Student: The target is a bacterial RNase H type-1 domain-containing protein: MASTSDGPPTEEVVLYVDGAARGNPGKAGIGVVLRDKRDKVIEEAGQYIGETTNNVAEYRALLEGLKRSLARGVKRVEIFSDSELMVRQINGKYRVKSQSLLHLYMEAMKLLSSLTHWKIAHIPRERNSRADALANMAIDARKGIGARE

The starting nanobody, numbered sequentially along its chain, is: QVQLVESGGGLVQAGGSLRLSCAASRRPDGNYTMAWFRQAPGKEREFVAKIMLFIDLPTYGDSVKGRFTISRDKGKNTVYLQMDSLKPEDTAVYYCAAASGFTGGLEPSDFDYWGQGTQVTVSS

This is the structural model for those sequences.
């Protein structure tokens, strides 16, 4: 048998993350969407995270997505974010200057280092619409939003 | 251009230890990643370990996790691979590699610069 009828291995995911804040700082939420390589949603969640800045929300979204991926035994992750700053910082192209971001950055890098493969790339906001919706729904509801498959 | 020179290879008994060094001729501008790969006869190059320099975060291949440690000399452009509890299946040519920036990949194609390799032989 060259392949299974169940589709691609579950050990690989495509992760979409978004942090949203209403004000900078302001009421903030995060959204995460885990998809398999066939673009099927395997998990999604939104979470209200209190008041914080846009950049902190973006990093917290990444951390949540990575934690959920690792909890599933995922070993390979392709990550999409509409935060150009975070993407460049994670790729080692920008220095993290902010004290408030430094510990989040280091935690993210530690989680990434436990994977056998990771890639992070910037995408336009319109291509990140589901993660954005989850983040905003969580802000509006002031609680967690989620579905598992 | 970055040139990588490995040293420290040799013959060692099973259960023994060996420390490899990789000296880089110059530091690339910005952050970078250094790695060790190995190639046993008749096999493809296998990822062993990498370290994202200046944040000093290592990643290990499953077959060496817990036995090998990658580290750097903060005062030199040098990376080390401490190999403990060596097994005959660790016998291979060990190559040092480097890439600009931080890479999440573990494939040879993810690295831009390569050394010539150093032989490690573990006898039973």

Where do they meet?

Tutor: At a patch of the target spanning Gln89 to Arg95 and Tyr105 to Trp118. The binder's CDR2 rests against a helix bearing Met106 and Met109, while CDR3 hydrogen-bonds to the backbones of Asn91 and Trp118. All structures and binding outcomes here are predictions, with no experimental measurements behind them. Each round is compared with the parent sequence, the best design so far.

Student: What does serine in place of the binder's Gly104 do?

Tutor: This CDR3 glycine makes the backbone hydrogen bond with the target's Trp118. With serine, the model rates binding less likely and finds no reliable pose. Such close backbone pairing may leave little room for a side chain.

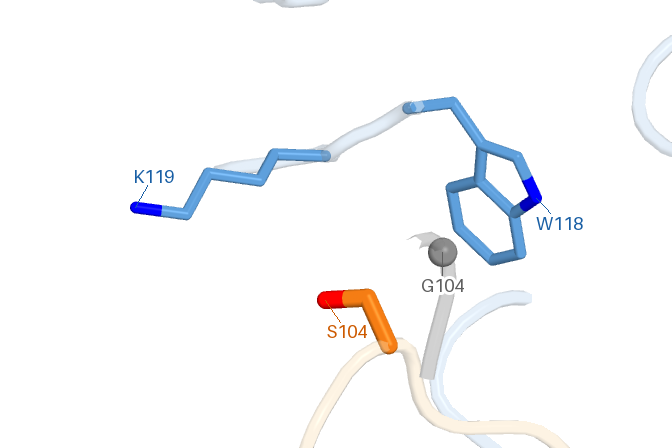
Serine (orange) in place of Gly104 (gray), with the target's Trp118 and Lys119 in blue. In every panel, a dashed line is a polar contact in that particular model; the text counts only contacts that most of the models share.

Student: And histidine in place of Gly105?

Tutor: Gly105 only grazes the target's His117 and Trp118. The variant is less likely to bind, by the model, and its placement is uncertain. Glycine may matter here for the bends it allows.

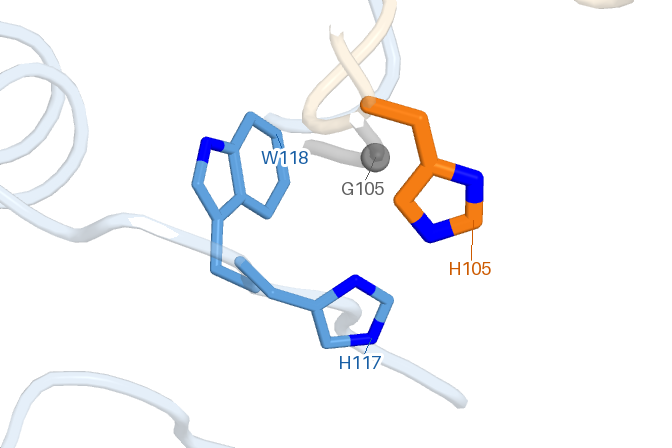
Histidine in place of Gly105, near the target's His117 and Trp118.

Student: What about proline in place of Ser100?

Tutor: That CDR3 serine just brushes the target's Lys93. The predicted chance of binding falls, with no dependable pose. Proline removes a hydroxyl and restricts the backbone, and either could matter.

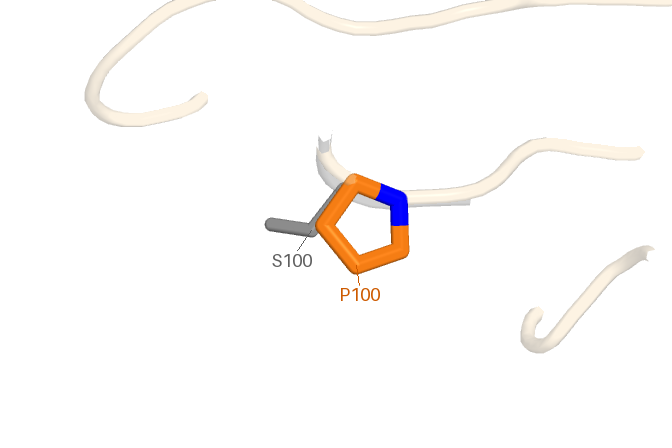
Proline in place of Ser100, with no target residue close enough to show.

Student: Suppose we put aspartate in place of Gly104?

Tutor: Again the swap replaces the glycine paired with the target's Trp118. Binding becomes far less likely in the model, which cannot settle on an arrangement. Aspartate probably adds the cost of burying a charge to the crowding suspected with serine.

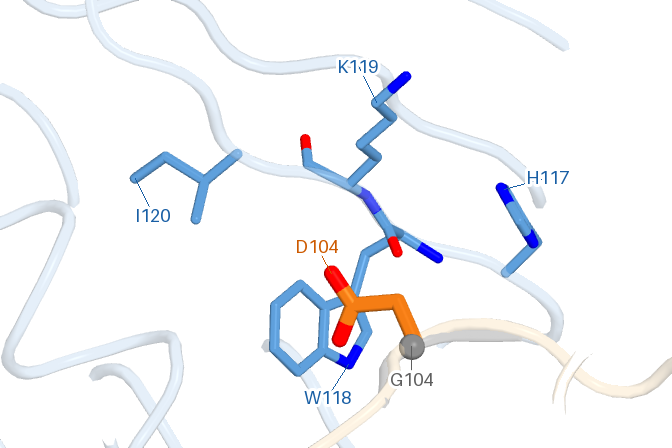
Aspartate in place of Gly104, overlaid on the parent's pose beside the target's His117 to Ile120.

Student: Over in CDR2, how does phenylalanine in place of Leu57 fare?

Tutor: Leu57 lies against the target's Met109. By the model, this variant is much less likely to bind, and no convincing complex forms. Both residues are hydrophobic, so the trouble may be fitting a broad, rigid ring against the helix.

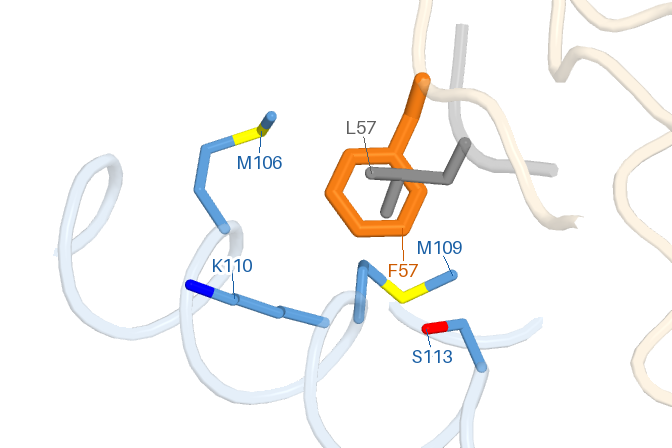
Phenylalanine in place of Leu57, near the target's Met106, Met109, Lys110 and Ser113.

Student: And proline in place of Asn31?

Tutor: Asn31, in CDR1, touches the target's Gly92 and hydrogen-bonds to its backbone. The modelled likelihood of binding drops sharply, leaving no trustworthy pose. Proline cannot donate a hydrogen bond and might also distort the loop.

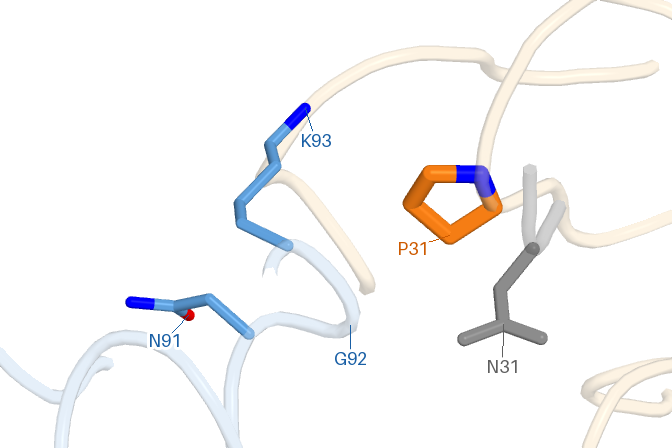
Proline in place of Asn31, overlaid on the parent's pose by the target's Asn91, Gly92 and Lys93.

Student: What happens with glutamate in place of Ile55?

Tutor: This CDR2 isoleucine nestles against the target's Met106 and Met109. The model judges the variant less likely to bind and cannot place it firmly. A carboxylate is presumably a poor partner for two greasy methionines.

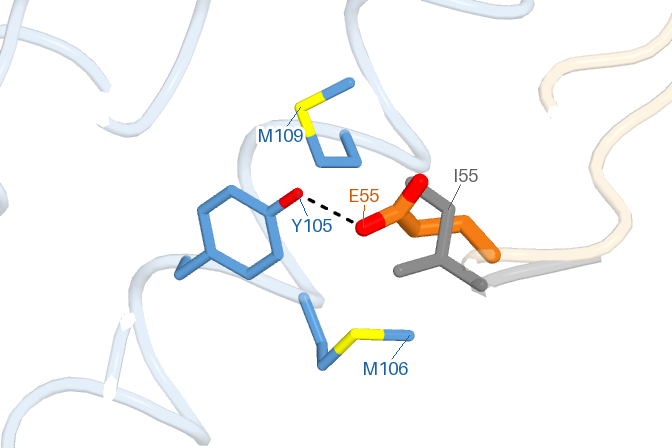
Glutamate in place of Ile55, facing the target's Tyr105, Met106 and Met109.

Student: How about phenylalanine in place of Gly105?

Tutor: The glycine has only that faint contact with the target's His117 and Trp118. Binding is predicted to be less likely, with the pose unresolved. Like histidine, this ring may be too bulky or cost the loop flexibility.

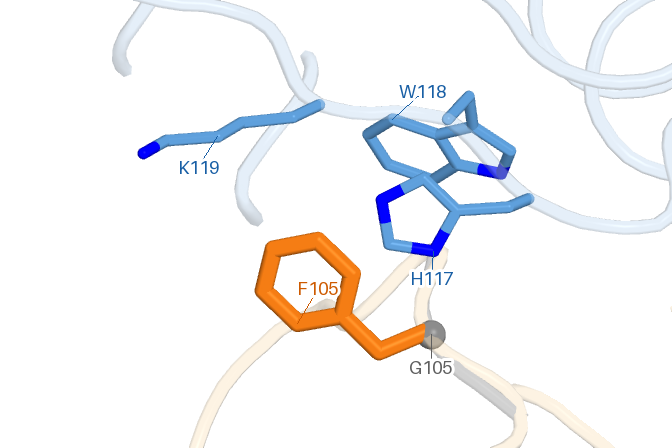
Phenylalanine in place of Gly105, overlaid on the parent's pose near the target's His117, Trp118 and Lys119.

Student: What of asparagine in place of Phe102?

Tutor: Phe102, in CDR3, sits against the target's Asn91, Gly92 and Met109 and pairs with Asn91 backbone to backbone. The variant is far more likely to bind, by the model, and becomes the parent sequence. Asparagine keeps those contacts and adds hydrogen bonds to the target's Tyr105 and the backbone of Ile90. Elsewhere, the binder's Phe54 now meets Arg95, while its Met52 leaves Trp118. The small amide seems to satisfy polar groups that a phenyl ring cannot.

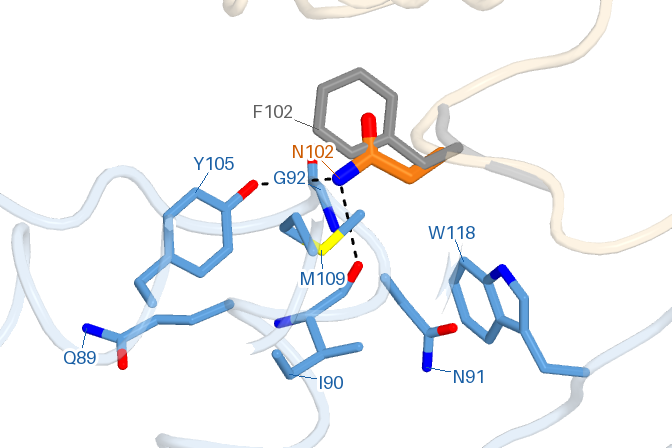
Asparagine in place of Phe102, among the target's Ile90, Asn91, Gly92, Tyr105, Met109 and Trp118.

Student: With Asn102 carried forward, what does isoleucine in place of Phe54 do?

Tutor: Phe54 is the CDR2 ring lying against the target's Arg95. The swap makes binding much less likely in the prediction. Isoleucine hardly reaches Arg95 or Tyr105, which suggests that arginine wants a flat aromatic face beside it.

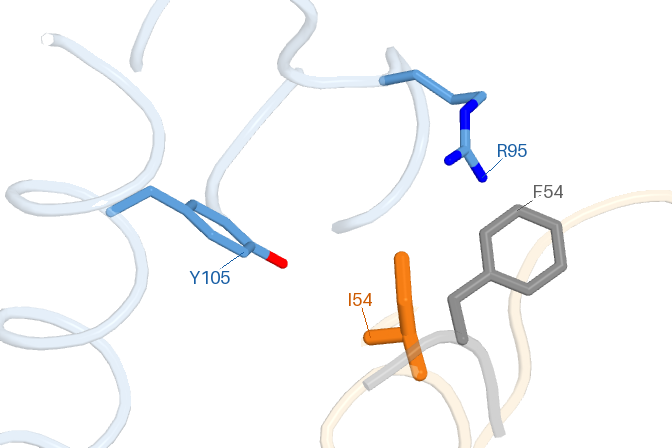
Isoleucine in place of Phe54, near the target's Arg95 and Tyr105.

Student: And tryptophan in place of Gly101?

Tutor: This CDR3 glycine skims the target's Asn91, Gly92 and Lys93. The model finds the variant far less likely to bind and offers no firm pose. So large a side chain could push neighbouring Asn102 away from its partners.

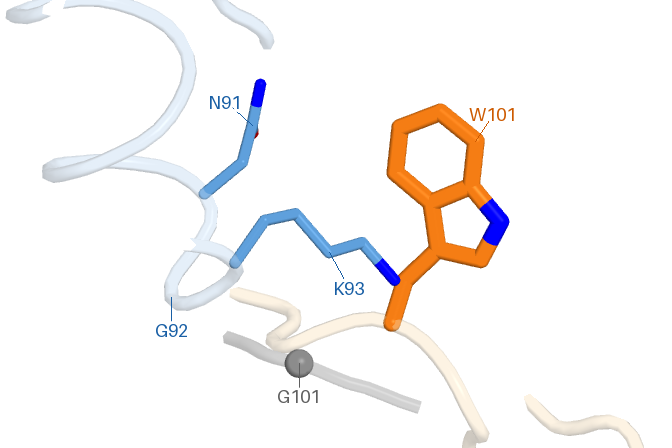
Tryptophan in place of Gly101, overlaid on the parent's pose by the target's Asn91, Gly92 and Lys93.

Student: What about tyrosine in place of Phe54?

Tutor: The starting point is again the ring against the target's Arg95. Binding is about as likely as before, by the model, so the parent keeps phenylalanine. Tyrosine retains Arg95, adds contact with Tyr105 and hydrogen-bonds to the backbone of Val96. The shared ring appears to be what counts; the contacts don't explain why the additions bring no gain.

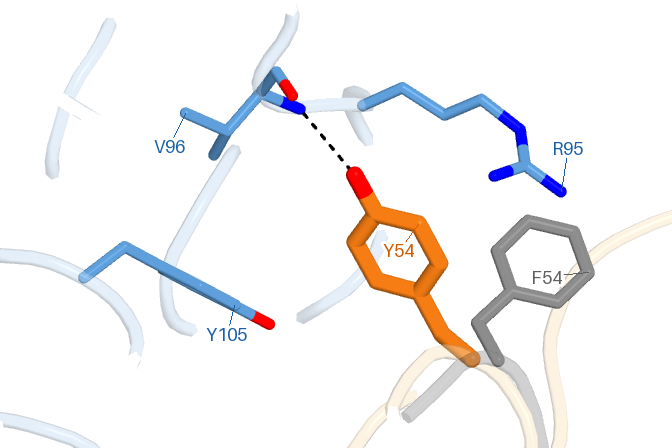
Tyrosine in place of Phe54, beside the target's Arg95, Val96 and Tyr105.

Student: How does arginine in place of Leu106 fare?

Tutor: Leu106, in CDR3, leans on the target's Thr116. This design is more likely to bind, according to the model, and takes over as the parent sequence. Arginine still touches Thr116 and adds hydrogen bonds to the backbones of Ser113 and Leu115. Carbonyls are often exposed where a helix ends, and arginine's long side chain plausibly reaches them with its donors.

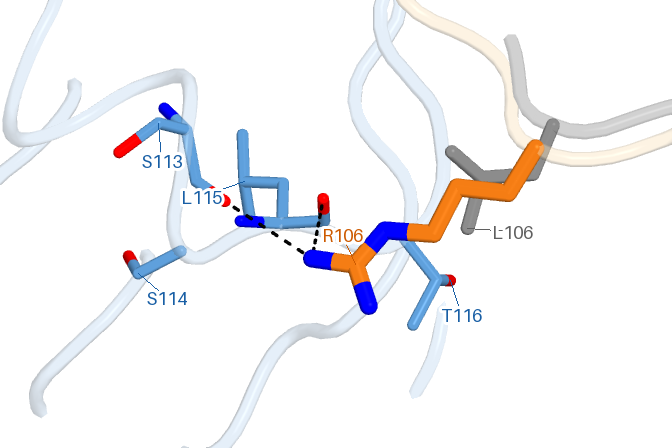
Arginine in place of Leu106, alongside the target's Ser113 to Thr116.

Student: Keeping Asn102 and Arg106 as the parent, what does serine in place of Asn102 do?

Tutor: In this parent, Asn102 hydrogen-bonds to the target's Ile90, Asn91 and Tyr105 and also contacts Gly92, Met109 and Trp118. With serine, the predicted chance of binding falls steeply. The binder shifts, and serine makes only glancing contacts. Binder Lys50 picks up Ser113, and Thr103 picks up His117 and Lys119, but Phe54 loses Arg95, and Ile55 and Leu57 lose Met109. Serine is probably too short to bridge asparagine's partners.

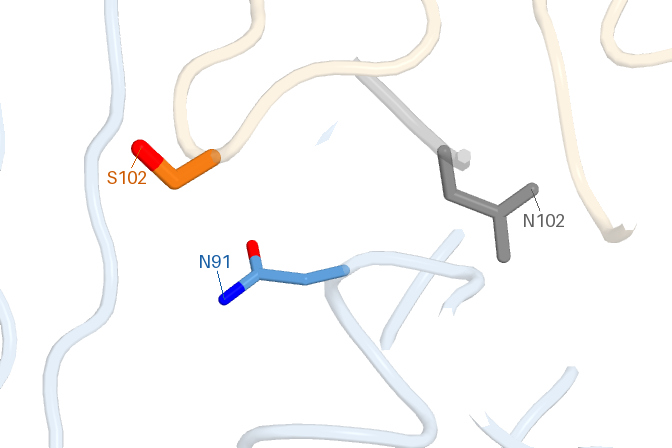
Serine in place of Asn102 near the target's Asn91, with the parent laid onto the new pose.

Student: And asparagine in place of Gly101?

Tutor: Gly101 lightly touches the target's Asn91, Gly92 and Lys93. The result is much less likely to bind, by the model. Asparagine merely grazes Asn91 and Lys93, while the binder's Phe54 loses Arg95 and its Ile55 loses Met106. Taken with tryptophan, this suggests that even a modest side chain here disturbs how the binder sits.

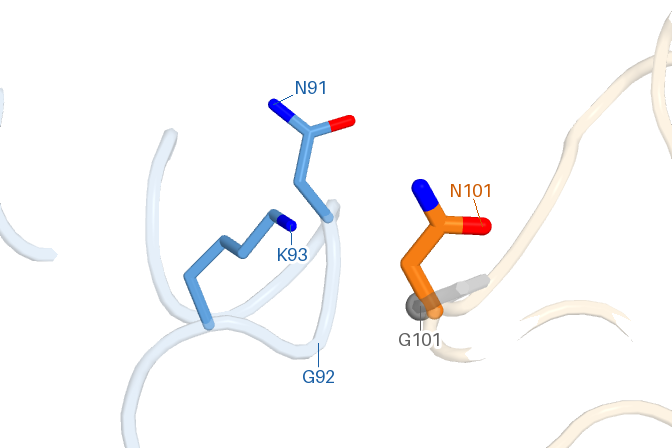
Asparagine in place of Gly101, next to the target's Asn91, Gly92 and Lys93.

Student: What happens with proline in place of Gly105?

Tutor: Here the glycine makes slight contact with the target's Thr116 and His117. The model makes binding far less likely and gives no credible pose. With both aromatic swaps also losing, the loop probably needs glycine's compactness or backbone freedom.

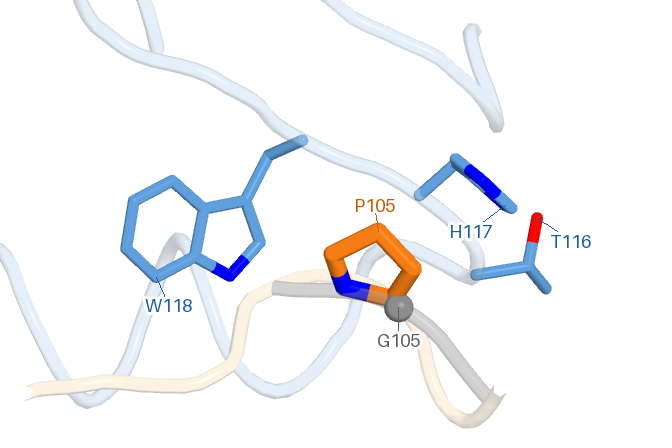
Proline in place of Gly105, near the target's Thr116, His117 and Trp118.

Student: How about leucine in place of Asn102?

Tutor: Asparagine holds those hydrogen bonds to the target's Ile90, Asn91 and Tyr105. Leucine leaves the design far less likely to bind in the model, with no settled placement. It is similar in size, but its side chain cannot hydrogen-bond. Alongside phenylalanine and serine, that points to a need for both reach and polarity.

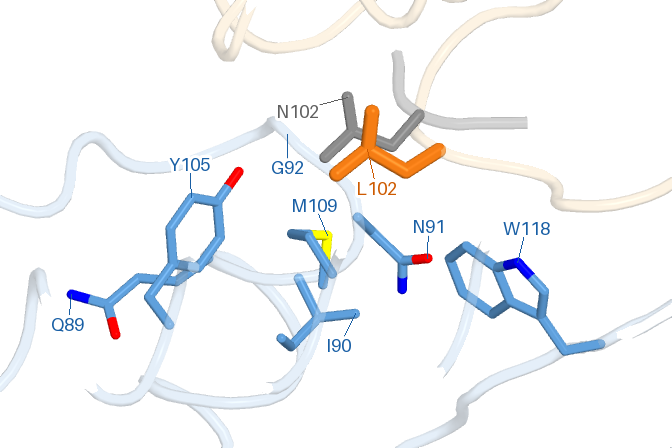
Leucine in place of Asn102, among the target's Ile90, Asn91, Gly92, Tyr105, Met109 and Trp118.

Student: Which design comes out best overall?

Tutor: The one with asparagine in place of Phe102 and arginine in place of Leu106. By the model, it is far more likely to bind than the starting design, and its interface is predicted with confidence. Its sequence is: QVQLVESGGGLVQAGGSLRLSCAASRRPDGNYTMAWFRQAPGKEREFVAKIMLFIDLPTYGDSVKGRFTISRDKGKNTVYLQMDSLKPEDTAVYYCAAASGNTGGREPSDFDYWGQGTQVTVSS

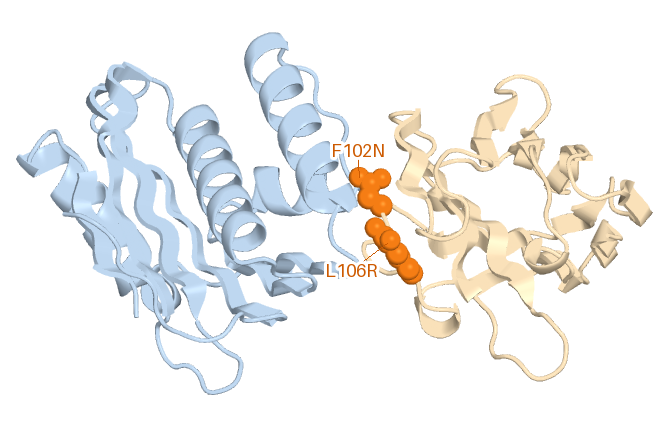
The whole final complex, with the target pale blue, the binder pale orange, and the binder's Asn102 and Arg106 side chains as orange spheres.

Student: So what does this target want from a binder?

Tutor: The predictions favor polar anchors in CDR3: asparagine at 102 for the target's Ile90, Asn91 and Tyr105, and arginine at 106 for the backbones of Ser113 and Leu115. Around them, they favor glycine at 101, 104 and 105, with Gly104 pairing with the target's Trp118, and Ser100, which hydrogen-bonds to Lys93 in the final complex. In CDR2, they favor phenylalanine or tyrosine at 54 against the target's Arg95, and hydrophobic Met52, Ile55 and Leu57 over its Met109.

They argue against adding side chains at those glycines, proline at 31, 100 or 105, a negative charge at 55, phenylalanine at 57, losing the ring at 54, and a greasy or too-short residue at 102.